# Shaping a minibinder against a cation efflux protein

The target is a cation efflux protein cytoplasmic domain-containing protein from Oscillatoriales, possibly just one domain of it: MAIAPEAIQDIVMQVPGVINCHKIASRGLVGRQVFIEMHLIVEAKNVENAHKITEDVEVHLRQRFGSVRVSIHVEPITYQSDQISF

The starting minibinder has 64 residues: SLSEEQQAYYREIYRSNIRNVIRRRLARGESLSEALEIIRKVLEMVAKDPDKLVEGMRILARAQ

In silico complex, binder last:
Amino acid sequence: MAIAPEAIQDIVMQVPGVINCHKIASRGLVGRQVFIEMHLIVEAKNVENAHKITEDVEVHLRQRFGSVRVSIHVEPITYQSDQISF
Amino acid sequence: SLSEEQQAYYREIYRSNIRNVIRRRLARGESLSEALEIIRKVLEMVAKDPDKLVEGMRILARAQ
């Protein structure tokens, strides 16, 4: 594991709209190439807002760790106030 | 209404966010009692109104 998951989480949770991140994994070498994978729960009004949040996460990670390739799996929030089926 | 599996999933997310509220605040030298009070208020709010489930997750995320 190239970067401690807690270090990645600390950066990711600074991004507005991120509710939780988990299943964080990384490989490679800091200062060369790092690959980061994670699952995010985001609060977003639509697909475009969700995409912006993931881009912000990537920007923050690149600012801290330099050359990183990030794979983000966005998980849905299925519990909503208008959720009762008819 | 949520299935048992959905409830377990959200319970795990809450546990993760709660752990991080405590861990991150203490790492910054902030009060444990303040962290616990925020957590208590969120859990009480959601217990009283399950429709606040997502709001509770958001508050815990922001409190980290």
């Amino acid at each position: 594991m190239a970067i401690a998951p807690e270090a990645i989480q600390d950066i990711v949770m600074q991004v507005p709209g991120v509710i939780n991140c988990h299943k964080i994994a990384s490989r490679g070498l800091v200062g060369r190439q790092v690959f980061i994978e994670m699952h995010l729960i985001v609060e977003a009004k639509n697909v475009e807002n969700a995409h912006k949040i993931t881009e912000d996460v990537e920007v923050h990670l690149r600012q801290r760790f330099g050359s990183v390739r990030v794979s983000i799996h966005v998980e849905p929030i299925t519990y909503q106030s208008d959720q009762i089926s008819f | 209404s949520l299935s048992e599996e959905q409830q377990a999933y959200y319970r795990e997310i809450y546990r993760s966010n709660i752990r991080n509220v405590i861990r991150r605040r203490l790492a910054r030298g902030e009060s444990l009692s303040e962290a616990l009070e925020i957590i208590r208020k969120v859990l009480e709010m959601v217990a009283k109104d399950p429709d606040k489930l997502v709001e509770g997750m958001r508050i815990l995320a922001r409190a980290q």

The target site combines hydrophobic residues (Met13, Ile19, Ile41, Ile77), acidic ones (Asp10, Glu43, Glu75) and the polar Gln9 and Asn20. The binder faces it with helices 1 and 3. All structures and binding effects here are computed, not measured, and may be mistaken.

Each round mutates the parent, the best binder so far. Residues belong to the binder unless assigned to the target.

## Helix 1 and the start of helix 3

What follows from changing arginine 19 to lysine in helix 1? Predicted binding is essentially unchanged, and the parent stays. Neither side chain keeps a contact with the target, and both are positive.

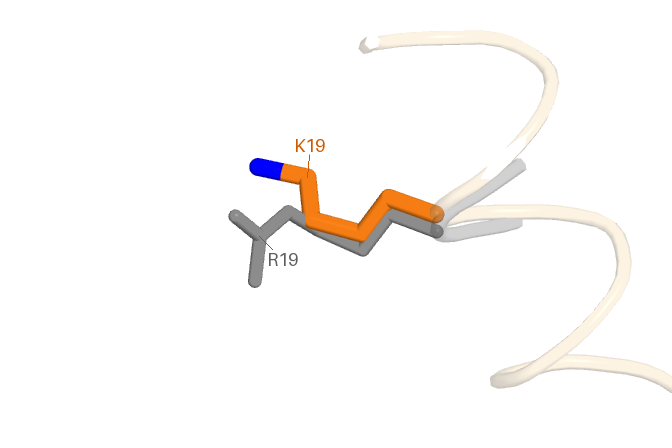
Arginine 19 to lysine, with the old side chain gray and the new one orange; target residues, blue in the close-ups, are too distant to appear here. Dashes in these pictures mark polar contacts in a single prediction; the text counts only contacts that most of the models share.

What about arginine 24 to asparagine in helix 1, with glutamine 64 to tryptophan at the C-terminus? The pair is predicted to impair binding severely. Arg24 forms a salt bridge with target Asp10, which neutral asparagine cannot do, while Gln64 only grazes target Met13. The variant cannot be placed reliably, so blaming the lost charge is an inference.

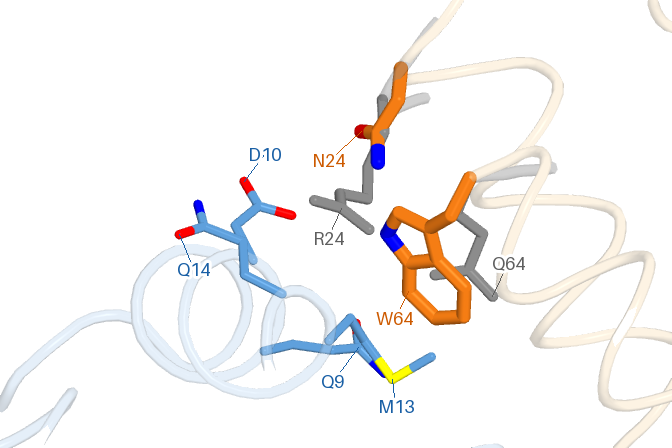
Arginine 24 to asparagine and glutamine 64 to tryptophan, with target Gln9, Asp10 and Met13.

How do tyrosine 9 to arginine in helix 1 and valine 54 to isoleucine in helix 3 fare? They are predicted to improve binding, and both enter the parent. Tyr9 rests on target Ile41 and hydrogen-bonds to target Glu75, whereas Arg9 makes a salt bridge with that acid. The larger Ile54 keeps valine's contact with target Ile77 and also reaches target Glu43 and Tyr79. Charge pairing, fuller packing or both could account for the gain.

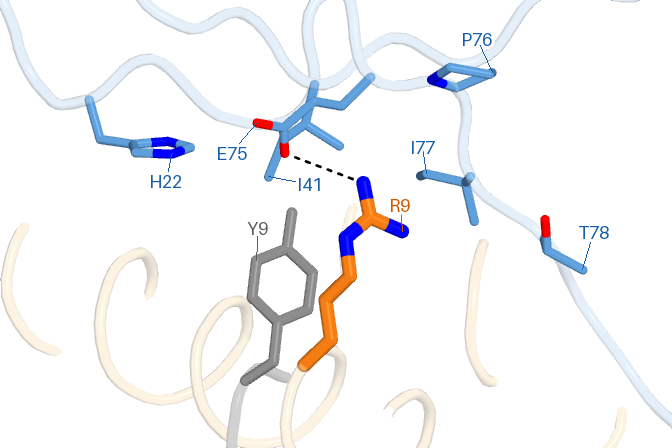
Tyrosine 9 to arginine, with target Ile41, Glu75 and Ile77.

What comes of combining arginine 9 to histidine, arginine 24 to tyrosine and, in helix 3, leucine 53 to methionine and alanine 61 to asparagine? This is a much poorer predicted binder, and it sits differently on the target. Salt bridges from positions 9 and 24 to target Glu75 and Asp10 become hydrogen bonds, plausibly a poor trade. Asn61 adds bonds to the backbone of target Val18 and Ile19, while position 53 still has no lasting contact.

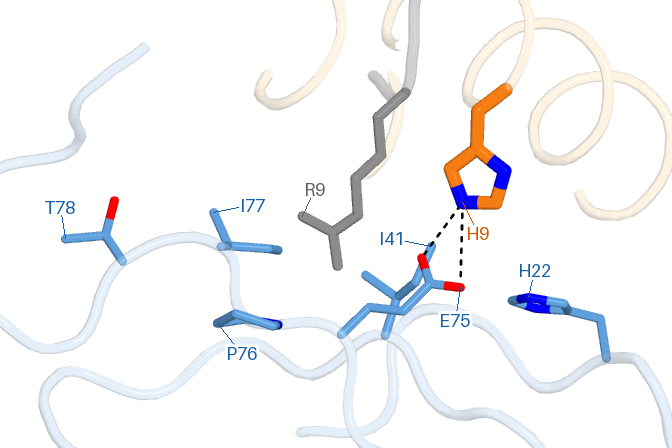
Arginine 9 to histidine, with target His22, Ile41 and Glu75.

How does helix 1 respond to tyrosine 14 to phenylalanine and arginine 24 to lysine? The mutations are predicted to destabilize the complex. Lys24 preserves the salt bridge to target Asp10, and neither ring at 14 engages the target. Ile54 loses touch with target Glu43, but the contacts offer no clear explanation.

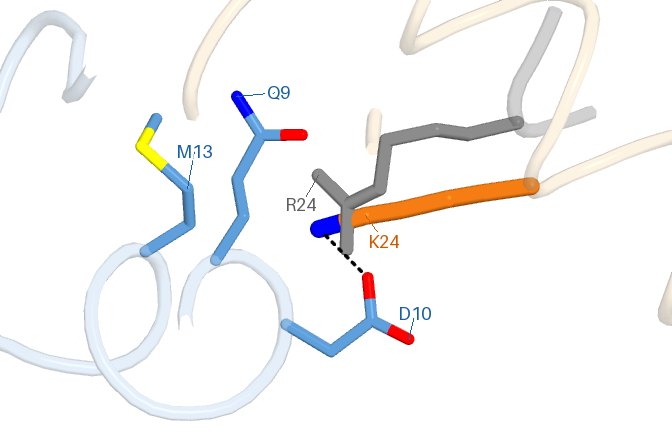
Arginine 24 to lysine, with target Gln9, Asp10 and Met13.

What is the effect of aspartate 51 to isoleucine, in the loop before helix 3, with leucine 53 to tryptophan? Binding is predicted to be greatly impaired. Both positions acquire contacts, Ile51 with target Ser81 and Trp53 with target Ile77, Asp82, Gln83 and Ile84. Meanwhile Tyr10 leaves target Ile77 and Ile54 leaves target Glu43, so the added bulk may disrupt more useful packing.

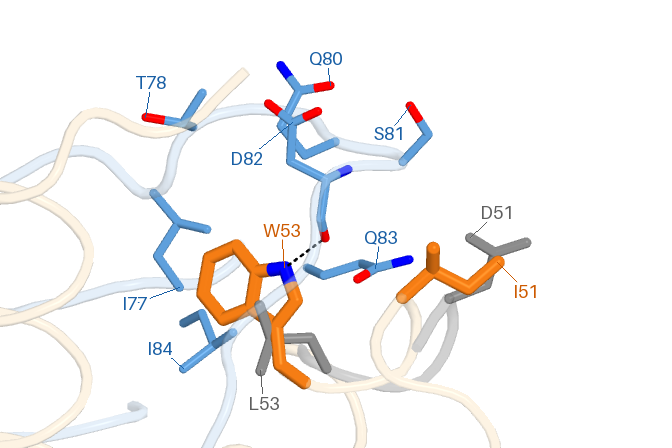
Leucine 53 to tryptophan and aspartate 51 to isoleucine, with target Ile77, Ser81, Gln83 and Ile84.

What does arginine 9 to tyrosine do alone? It gives a poorer predicted binder. The salt bridge to target Glu75 reverts to a hydrogen bond, and several starting contacts return without compensating. Since Ile54 is retained, this round shows that arginine contributes in its own right, perhaps through its charge and reach.

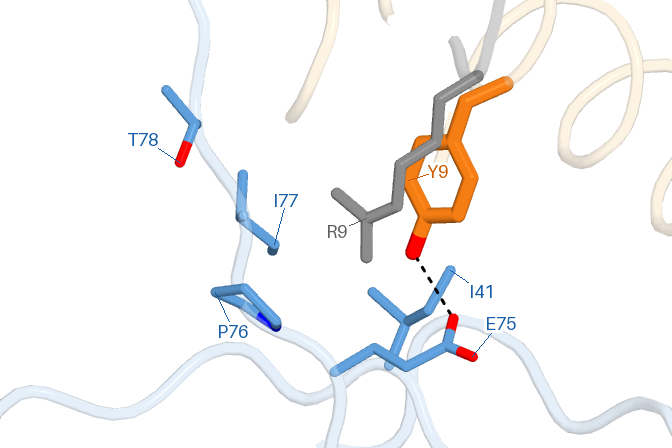
Arginine 9 to tyrosine, with target Ile41, Glu75 and Ile77.

## Across the two-helix face

Where do arginine 23 to histidine, isoleucine 54 to valine, arginine 58 to lysine and glutamine 64 to serine lead? Together they are predicted to impair binding. In helix 1, His23 lacks arginine's hydrogen bond to target Gln9. In helix 3, Val54 reaches only target Ile77, although Lys58 keeps the salt bridge to target Glu43. Ser64 loosens the contact with target Met13. Several small losses may be adding up.

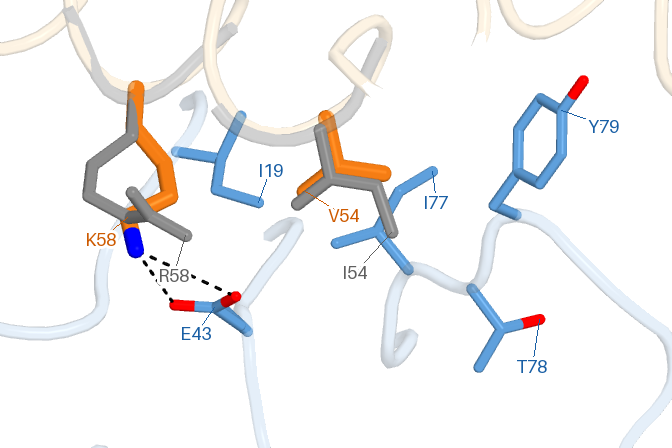
Isoleucine 54 to valine and arginine 58 to lysine, with target Ile19, Glu43 and Ile77.

What happens with arginine 9 to glutamate, tyrosine 14 to aspartate, proline 50 to glutamate in the loop, and arginine 58 to lysine? The set is predicted to destabilize the complex greatly, and no dependable arrangement emerges. Tyr14 and Pro50 have no stable target contacts to lose, but Arg9 pairs with target Glu75. Reversing that charge and adding further acids probably suits this acidic site badly.

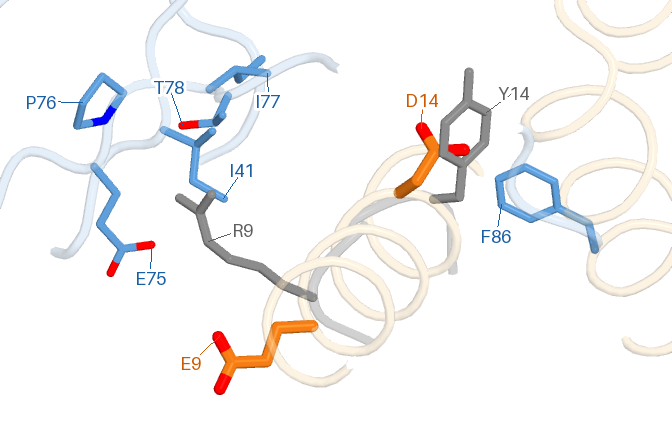
Arginine 9 to glutamate and tyrosine 14 to aspartate, overlaid on the parent's pose, with target Ile41, Glu75 and Phe86.

And serine 1 to histidine at the N-terminus, with asparagine 17 to tyrosine in helix 1? The result is a far poorer predicted binder whose position on the target is uncertain. Ser1 lies outside the interface, but Asn17 hydrogen-bonds to target Asn20 and the backbone of target Ile19. A bulky ring is unlikely to reproduce the small amide's geometry, though neither mutation is tested alone.

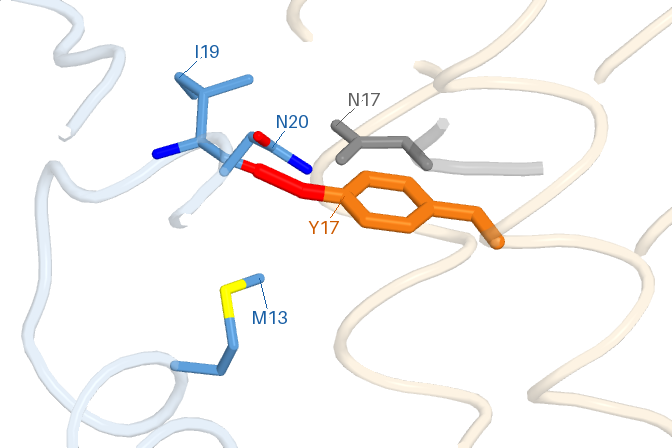
Asparagine 17 to tyrosine, with target Met13, Ile19 and Asn20.

How does tyrosine 10 to glutamine in helix 1 combine with isoleucine 54 to tyrosine? The combination is predicted to impair binding. Gln10 still lies against target Ile77 and bonds to the backbone of target Thr78, and Tyr54 keeps all of isoleucine's partners. The contacts leave this decline unexplained.

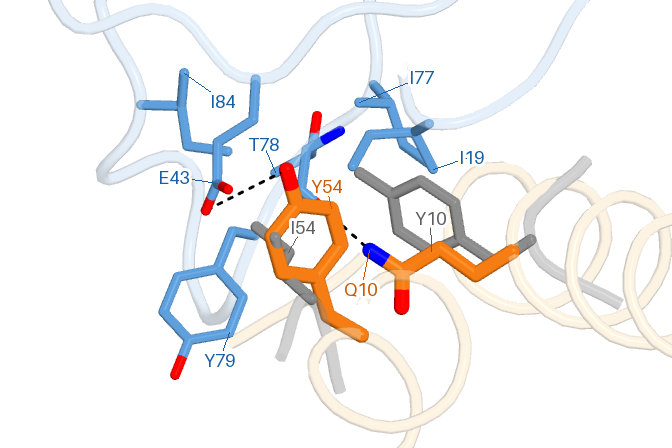
Isoleucine 54 to tyrosine and tyrosine 10 to glutamine, with target Glu43, Ile77, Thr78 and Tyr79.

## The rim and the region around target Glu75

What does aspartate 49 to asparagine do in the loop after helix 2? It is predicted to stabilize the complex and is carried forward. Neither residue holds a target contact, while Arg9 trades its salt bridge with target Glu75 for a bond to that residue's backbone. Removing a negative charge may ease the approach to an acidic surface, but the contacts do not establish a cause.

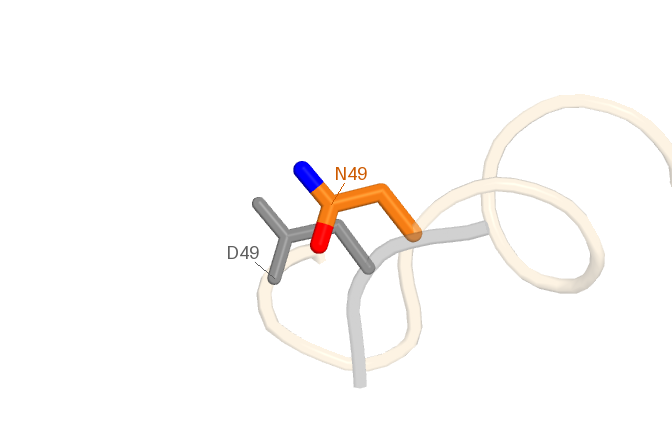
Aspartate 49 to asparagine, with no target residue near enough to show.

What results from arginine 9 to aspartate, serine 16 to aspartate, asparagine 17 to arginine and arginine 58 to lysine? They are predicted to impair binding heavily, leaving no trustworthy bound structure. In the parent, Arg9 bonds to the backbone of target Glu75 and Pro76, Ser16 and Asn17 to target Asn20, and Arg58 pairs with target Glu43. Disrupted hydrogen bonds and added acids are both plausible causes.

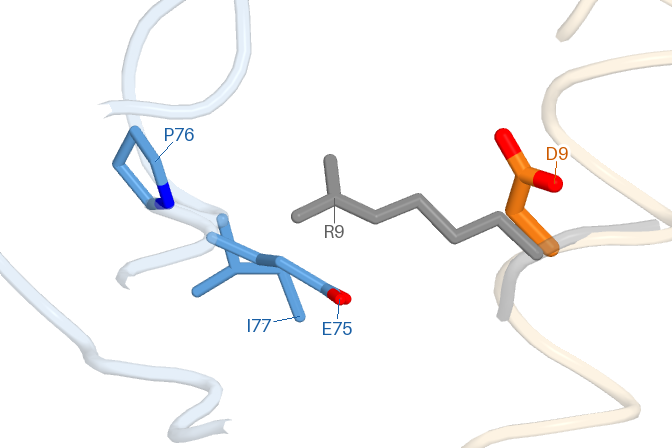
Arginine 9 to aspartate, overlaid on the parent's pose, with target Glu75, Pro76 and Ile77.

How about arginine 9 to tyrosine, lysine 48 to glutamate in helix 2, lysine 52 to tyrosine in the loop, and isoleucine 54 to valine? A much poorer predicted binder results, in a shifted position. Tyr9 bonds to target Glu75 in place of arginine's backbone bonds, and position 54 switches from target Glu43 to Ile77. Positions 48 and 52 stay off the interface. Tyr9 has already been unfavorable alone, but may explain only part of this larger drop.

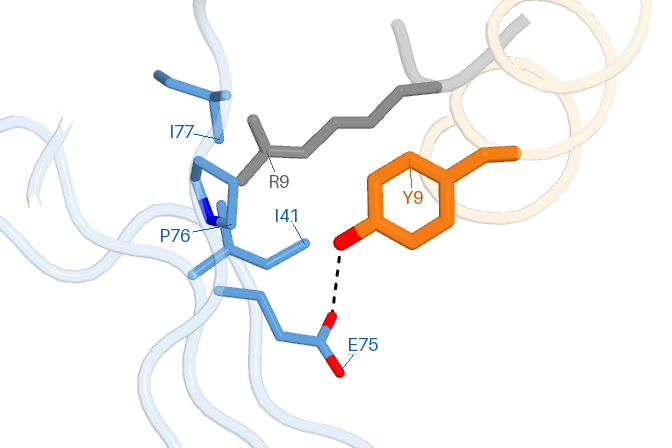
Arginine 9 to tyrosine, with target Ile41, Glu75 and Pro76.

What follows from glutamine 6 to asparagine early in helix 1, arginine 9 to methionine, arginine 24 to threonine and arginine 58 to glutamate? The complex is predicted to be strongly destabilized. Asn6 loses a faint contact with target Gln80, and Met9 cannot donate arginine's hydrogen bonds. Thr24 merely brushes target Asp10, and Glu58 puts a like charge beside target Glu43. Losing both salt bridges probably contributes.

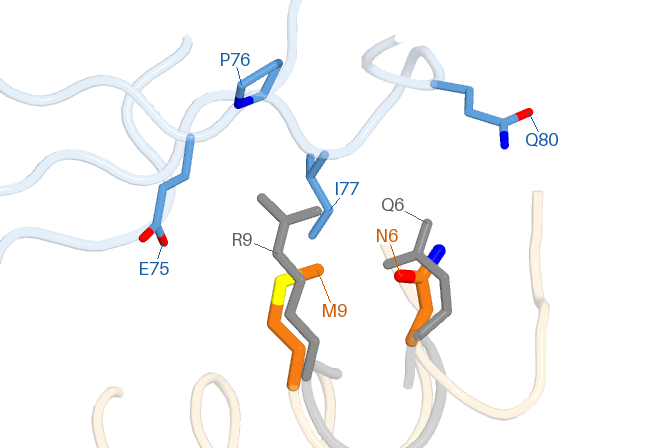
Arginine 9 to methionine and glutamine 6 to asparagine, with target Glu75, Ile77 and Gln80.

What about tyrosine 14 to phenylalanine and arginine 19 to lysine, with leucine 43 to alanine and lysine 48 to glutamate in helix 2? This is a better predicted binder and becomes the parent. None of these positions steadily touches the target before or after, so the effect is presumably indirect. Arg9 exchanges its backbone bonds for the salt bridge with target Glu75, and Arg24 gains contact with target Met13. No single mutation can take the credit.

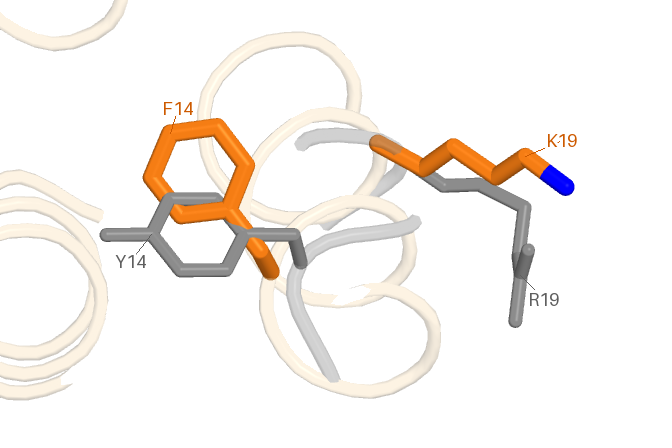
Tyrosine 14 to phenylalanine and arginine 19 to lysine, with no target residue within drawing range.

## The hydrophobic patches at target Ile41 and Ile19

How do arginine 9 to tryptophan and isoleucine 13 to phenylalanine fare in helix 1? They are predicted to impair binding sharply, and the binder has no convincing placement. Tryptophan cannot replace the salt bridge to target Glu75, and phenylalanine may be too large where Ile13 meets target Ile41.

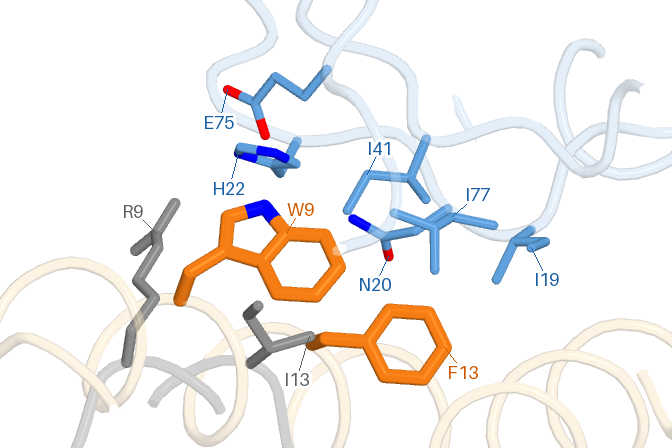
Arginine 9 to tryptophan and isoleucine 13 to phenylalanine, with target Asn20, Ile41 and Glu75.

What does alanine 61 to leucine do in helix 3? It is predicted to destabilize the complex greatly. Both side chains sit against target Ile19, but with leucine, Arg58 no longer does, and Arg62 loses its bonds to the backbone of target Met13 and Val18. New contacts from Arg23 and Gln64 do not compensate. The larger residue may wedge the helix away, which would also fit the earlier variant containing Asn61.

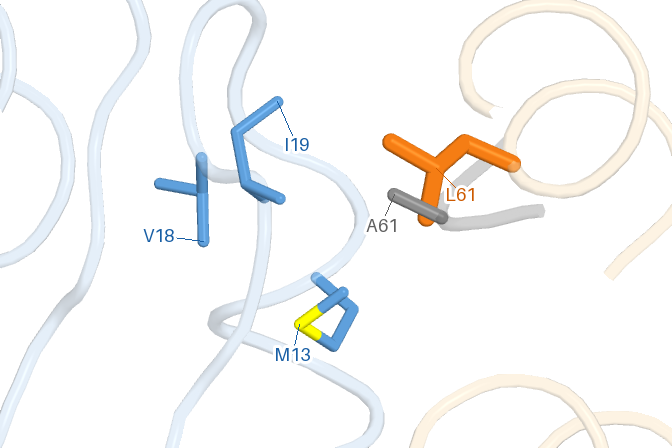
Alanine 61 to leucine, with target Met13, Val18 and Ile19.

## The whole interface

The best design, a far better predicted binder than the start, carries Arg9, Phe14, Lys19, Ala43, Glu48, Asn49 and Ile54: SLSEEQQARYREIFRSNIKNVIRRRLARGESLSEALEIIRKVAEMVAENPDKLIEGMRILARAQ

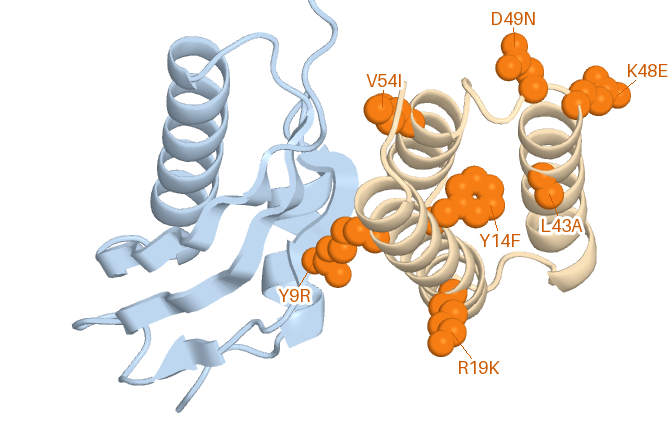
The final complex, with the target pale blue, the binder pale orange and side chains that differ from the start as orange spheres.

The predictions favor positive side chains facing the target's acids: Arg9, Arg24 and Arg58 opposite target Glu75, Asp10 and Glu43, respectively. Only at position 9 is the preference for arginine isolated. Small polar Ser16 and Asn17 suit target Asn20, while Arg23 bonds to target Gln9 and Arg62 to the target backbone.

For packing, the favored design sets Tyr10 and Ile54 on target Ile77, Ile13 on target Ile41, and Met57 and a small Ala61 on target Ile19. Mutations outside the interface can also improve predicted binding. The predictions argue against acidic residues on the binding face, removing the salt-bridging arginines, and enlarging position 61. Less directly, since these come with other mutations, they also discourage large aromatic rings at positions 13, 17, 53 and 54.